# A nanobody against a Massilia arenosa PEGA domain-containing protein

The starting design is a 117-residue nanobody that meets its target, a PEGA domain-containing protein from Massilia arenosa, with all three CDR loops and some framework. The structures and binding effects described here are computed, and none is an experimental finding.

Target: MSKGSGNAVAKSASKPVAKTGRVSLAVLPWGSVTVDGASKGVTPPLKTLNLAPGRHEIKITNPAYAPYTATVTVDEGKTVTVARNFAAPN

Starting nanobody: QVQLVESGGGLVQPGGSLRLSCAASRSIASFDVLGWYRQAPGKERESVASHYSDGSTYYADSVKGRFTISRDNAKNTVYLQMNSLKPEDTAVYYCTTYERRIRRASWGQGTQVTVSS

Computed backbone of the complex, before any changes:
Amino acid sequence: MSKGSGNAVAKSASKPVAKTGRVSLAVLPWGSVTVDGASKGVTPPLKTLNLAPGRHEIKITNPAYAPYTATVTVDEGKTVTVARNFAAPN
Amino acid sequence: QVQLVESGGGLVQPGGSLRLSCAASRSIASFDVLGWYRQAPGKERESVASHYSDGSTYYADSVKGRFTISRDNAKNTVYLQMNSLKPEDTAVYYCTTYERRIRRASWGQGTQVTVSS
């Protein structure tokens, strides 16, 4: 909204889009996802996260298994994958 | 907190079928994950099937094509249809639920399935 003179507060109109990168989630069988301490949802069906550029701590929990934590660096316009197969044998 | 009661287990011959039911004490419509796990004596607990909030499912490789998870929200019940049963399917089967909102998993007491010739 350029809007030199009008603060045209069109509440659902065009807004600036914050810079973000993407995290793609590949978790089996499923996991509850927390990013930097904030709950984001359960994957599936959650498949992607849009996060500000920089470092993020991603914690993935499933009560049947030990928690998984990864630190990722998110770059604007890029996608990084966080994958965890809790059911895979070791 | 939800209470889960499994039923439908029993003794069955190889090649047979069973349908497990898991009755929940309240609505299951808002649960993020509904699932079945099994544990055979001396073995680790294994995820068998999961049903997610978007209707998609997961199956362990050992049961794909033979087992089907489903839900009936009107009856607050989760099912596991088990076809073409094999002796290696012998285990205690547990119904589980997960609610992200309260970060709580719930488990039933389990129902025994024995596949024996």

Numbering runs sequentially along each chain, without an antibody scheme. In CDR1, D32 rests on target V42 and V33 on target W30. CDR2 covers a proline-rich patch through Y52, D54 and Y58. In CDR3, Y98 spans target W30, S32, V42 and P63, with R100 against target G41 and V42 and A105 against target P63. Framework Y37 and W107 meet target A64, and Y37 also reaches target Y65.

Every edit is in the nanobody. Each mutant is built from and compared with the best design so far, called the reference.

## CDR2 and the neighbouring CDR3 contacts

Would the Y52E mutant be preferred over the reference for engaging the target?

Prediction: No, the reference binds better. Y52 lies against target P29, W30 and P44 and hydrogen-bonds to the P29 backbone. With glutamate, no reliable binding pose emerges. A charged side chain is probably a poor partner for these nonpolar rings.

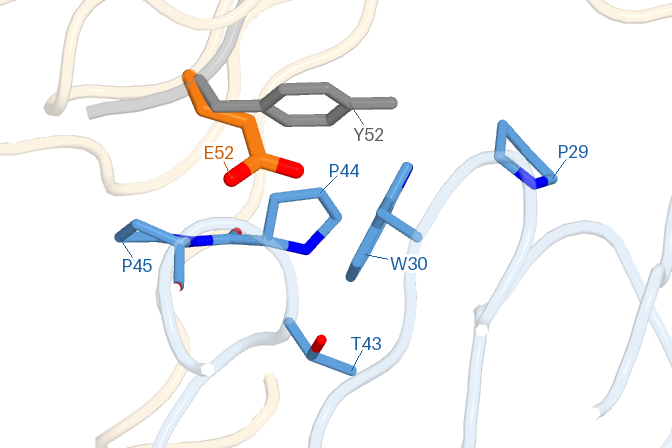
Y52E laid onto the reference pose near target P29, W30 and P44, with the old side chain gray, the new one orange and target residues blue. These views use one predicted model apiece and draw its polar contacts as dashes; the description keeps to bonds found in a majority of the models.

Is it true that Y52F would leave predicted binding unaffected?

Prediction: No, binding would rise sharply. Phenylalanine keeps the contacts with target W30 and P44 while giving up those with P29, including the hydrogen bond. The ring seems to be what matters, and the hydroxyl may cost more to bury than its bond repays. This mutant becomes the reference.

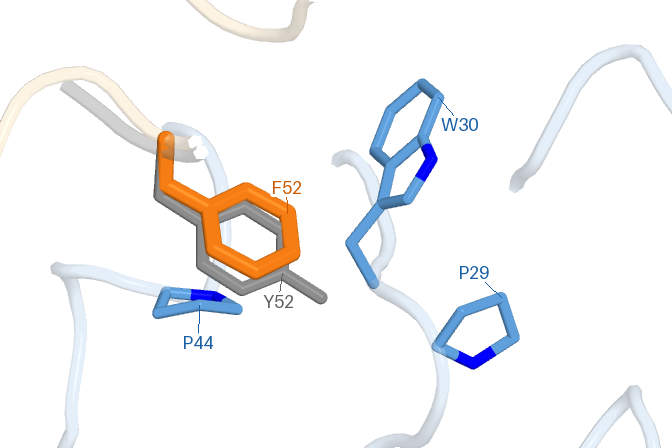
Y52F beside target P29, W30 and P44.

What is the verdict on Y98L with R100Y: tighter, looser or the same predicted binding?

Prediction: Much looser. These edits replace both the broad Y98 contact, with its hydrogen bond to target S32, and the R100 contact with target G41 and V42. The mutant has no dependable pose, and the two effects cannot be separated.

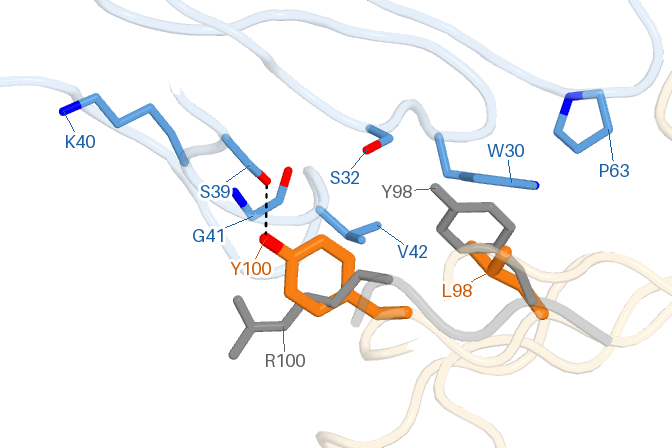
Y98L and R100Y near target W30, S32, G41, V42 and P63.

Would D54V be considered an affinity-maturing edit?

Prediction: No, it erodes affinity severely. Aspartate and valine both sit against target P45, so the contacts do not explain the loss. Aspartate may support the CDR2 turn in a way that branched valine cannot.

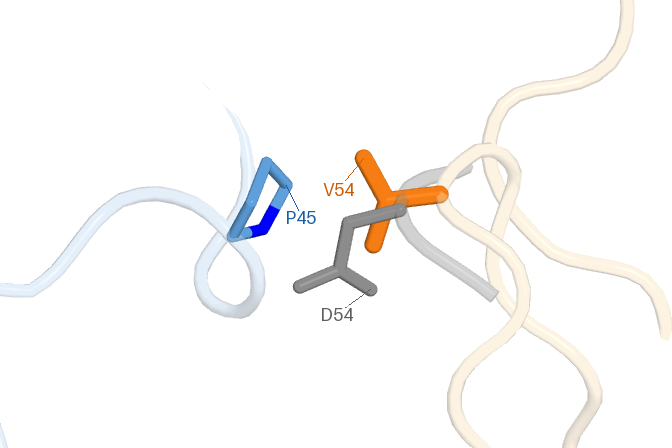
D54V beside target P45.

Would a mutant carrying S53T and Y58W be preferred over the reference?

Prediction: Yes, it binds better. Position 53 only grazes target P45 with either residue. Y58 contacts target L28 and P29, whereas W58 contacts P29 and A87. Framework S47 also trades its contact with target P29 for a hydrogen bond to target Y65. The larger ring may suit this nonpolar patch, but neither edit is tested alone. Both enter the reference.

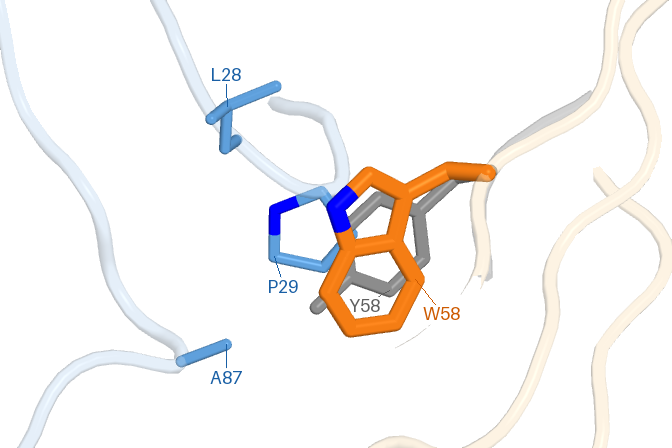
Y58W among target L28, P29 and A87.

Is it true that S56R would leave predicted binding unaffected?

Prediction: No, binding would drop steeply. In CDR2, S56 just brushes target P44, and arginine brushes P44 and P45 without settling on either. Such faint contacts explain little, though prolines offer no partner for a positive charge.

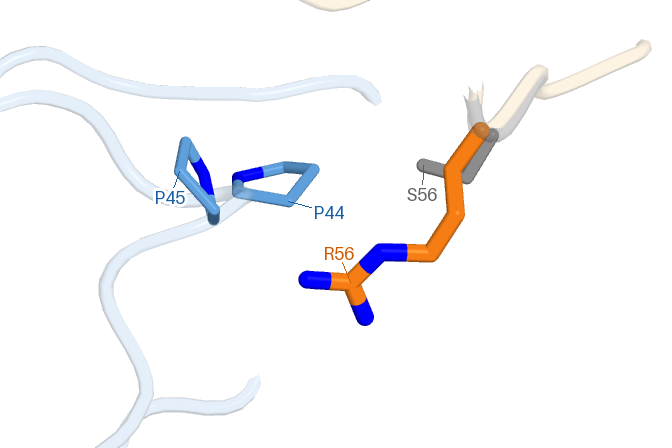
S56R near target P44 and P45.

## Around target W30 and V42

Does D32S give tighter, looser or the same predicted binding?

Prediction: Far looser. Serine rests on target V42 just as aspartate does, leaving the cause unclear. The carboxylate might help shape CDR1.

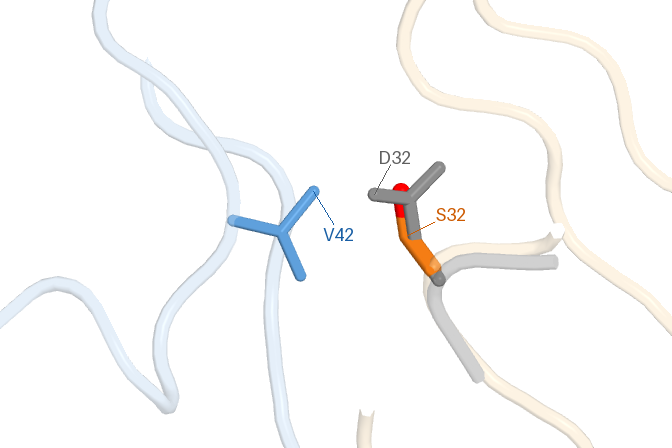
D32S beside target V42.

Would S50P with Y98S count as affinity maturation?

Prediction: No, the pair greatly erodes affinity. In the reference, CDR2 residue S50 skims target P29 and W30, while Y98 covers a wide surface. The mutant finds no convincing pose. Proline could distort the backbone and serine removes a large ring, so either may be responsible.

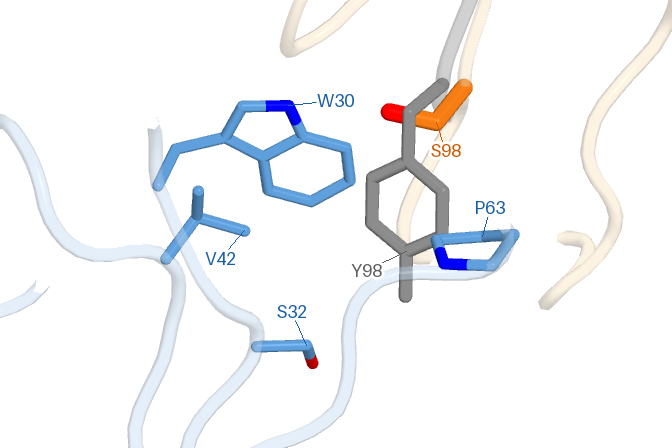
Y98S laid onto the reference pose near target W30, S32, V42 and P63.

Would the Y98G mutant be favored over the reference?

Prediction: No, the reference binds far better. Glycine removes the side chain that links target W30, S32, V42 and P63, and the pose becomes uncertain. As a single edit, this shows how heavily the modelled interface depends on Y98.

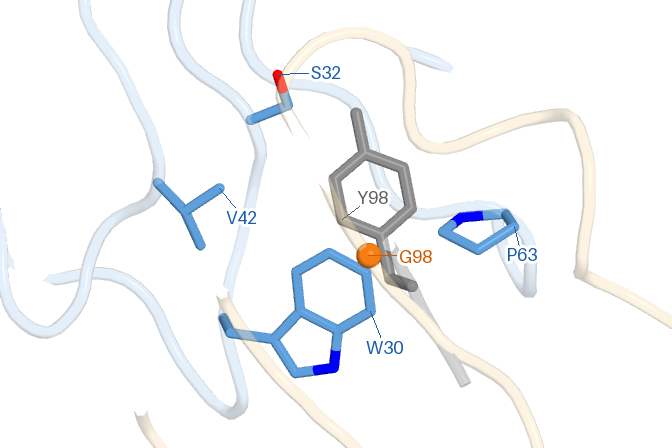
Y98G near target W30, S32, V42 and P63.

Would S50M leave predicted binding as it is?

Prediction: Yes, essentially unaffected. Methionine replaces serine's light touch on target P29 and W30 with firmer packing on W30. There appears to be room for it, but added contact need not bring a benefit. The reference keeps S50.

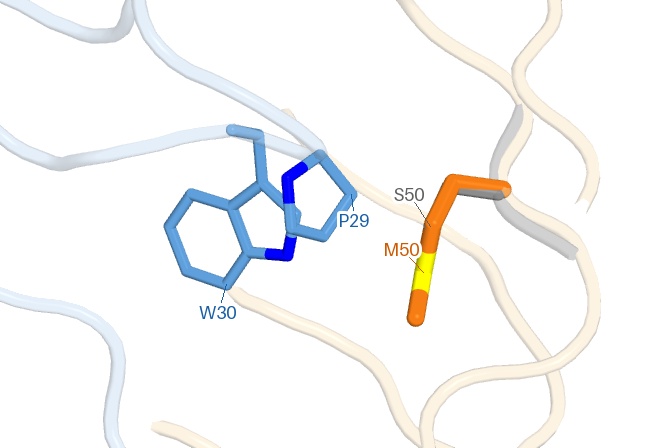
S50M beside target P29 and W30.

What is the verdict on Y98F: tighter, looser or the same predicted binding?

Prediction: Looser. The ring still meets target W30, S32 and V42, but the hydrogen bond to S32 and the contact with P63 disappear. Unlike at position 52, the tyrosine hydroxyl seems useful here, so the same substitution has opposite effects at the two sites.

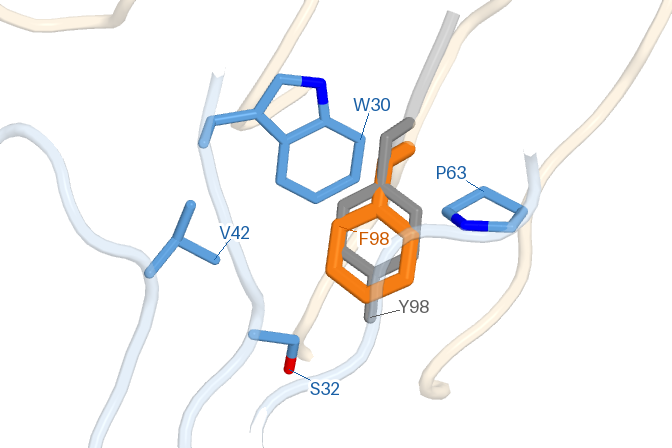
Y98F among target W30, S32, V42 and P63.

Would F52Y with Y98L be considered affinity-maturing?

Prediction: No, affinity falls a long way. No trustworthy pose remains to show either residue's contacts. The pair undoes a favorable edit beside target W30 and P44 and removes the ring and hydroxyl beside target S32, so both edits plausibly contribute.

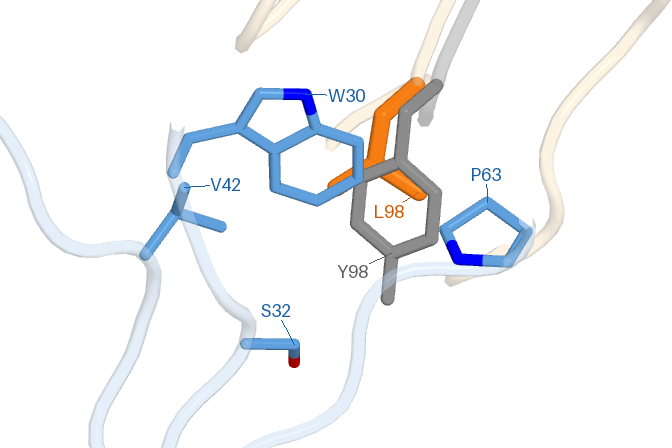
Y98L near target W30, S32, V42 and P63.

Would a mutant with F52R and D54T engage the target better than the reference?

Prediction: No, the reference binds much better. F52 covers target W30 and P44, and D54 meets target P45, but the mutant cannot be placed with confidence. Charge at 52 and branching at 54 each echo an earlier loss, although their shares here are unknown.

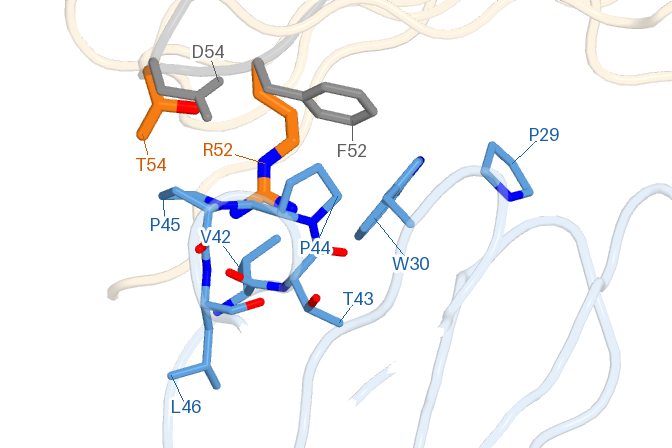
F52R and D54T laid onto the reference pose near target P29, W30, P44 and P45.

Is it true that V33E would leave predicted binding unchanged?

Prediction: No, binding would drop heavily. Valine offers a compact nonpolar surface to target W30, and with glutamate there is no well-defined pose. Burying a carboxylate against the tryptophan is the likely penalty.

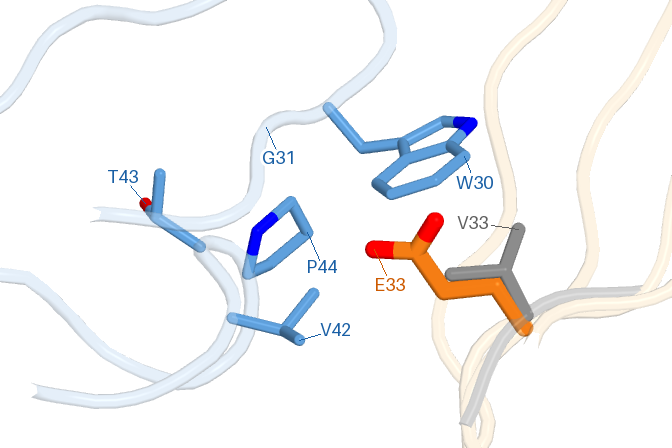
V33E laid onto the reference pose near target W30, G31 and V42.

## The CDR loops along target G41 to P45

Does R100G give tighter, looser or the same predicted binding?

Prediction: Tighter. Arginine lies against target G41 and V42, while glycine only grazes V42, so the gain comes with less contact. Glycine may relieve crowding or let CDR3 bend more comfortably. This mutant becomes the reference.

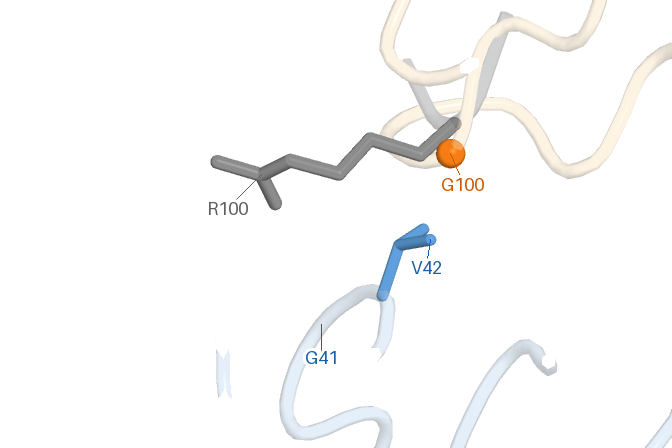
R100G beside target G41 and V42.

Would F52V with S56H count as affinity maturation?

Prediction: No, it erodes affinity markedly. V52 keeps target P44 but loses W30, and H56 lacks even serine's faint touch on P44. New hydrogen bonds, from Y37 to target N62 and a backbone one between S47 and target Y65, do not compensate. Losing the ring at 52 is a plausible cause, though neither edit is isolated.

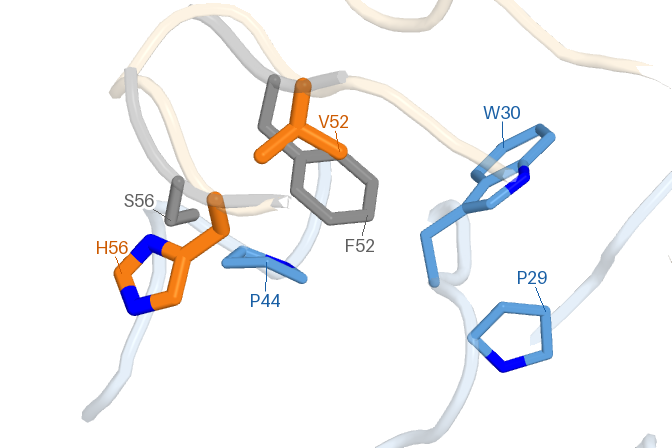
F52V and S56H near target P29, W30 and P44.

Would a mutant with V33E and G100L be preferred over the reference?

Prediction: No, the reference binds far better. The pair puts charge where V33 meets target W30 and bulk where G100 skims target V42, and no credible pose results. V33E already causes a large loss alone, so this says little about leucine.

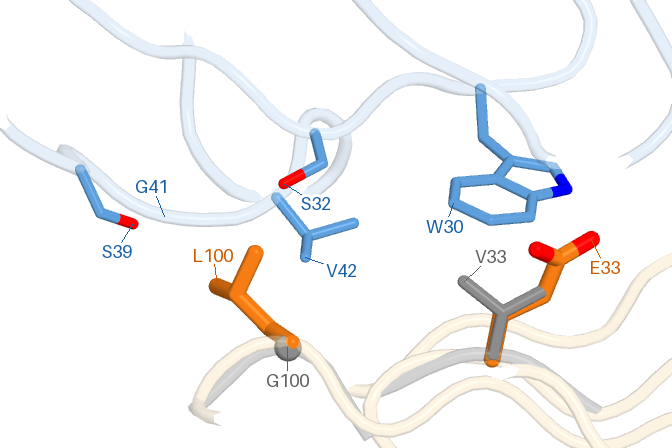
V33E and G100L laid onto the reference pose near target W30, G41 and V42.

## What the target wants

The best design carries Y52F, S53T, Y58W and R100G. It has a confidently modelled interface and is predicted to bind far better than the start.

Final nanobody: QVQLVESGGGLVQPGGSLRLSCAASRSIASFDVLGWYRQAPGKERESVASHFTDGSTWYADSVKGRFTISRDNAKNTVYLQMNSLKPEDTAVYYCTTYEGRIRRASWGQGTQVTVSS

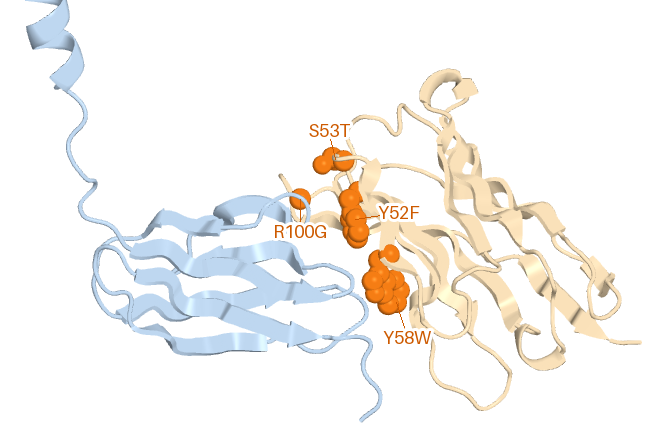
The final complex, with the target pale blue, the nanobody pale orange and side chains that differ from the start as orange spheres.

The predictions favor surrounding target W30 with three nanobody residues: nonpolar valine at 33, phenylalanine at 52, which also covers target P44, and tyrosine at 98, which reaches target V42 and P63 and hydrogen-bonds to target S32.

Around that core, they favor keeping aspartate at 32 and 54, against target V42 and P45, and small residues at 56 and 100. Tryptophan at 58, over target P29 and A87, is supported only together with T53. Position 50 accepts serine or methionine. Y37, S47 and A105 complete the interface at target A64, Y65 and P63 respectively, but are never varied.

The predictions argue against charge at 33 or 52, arginine at 56, serine at 32, valine at 54, and any loss of the ring or hydroxyl at 98.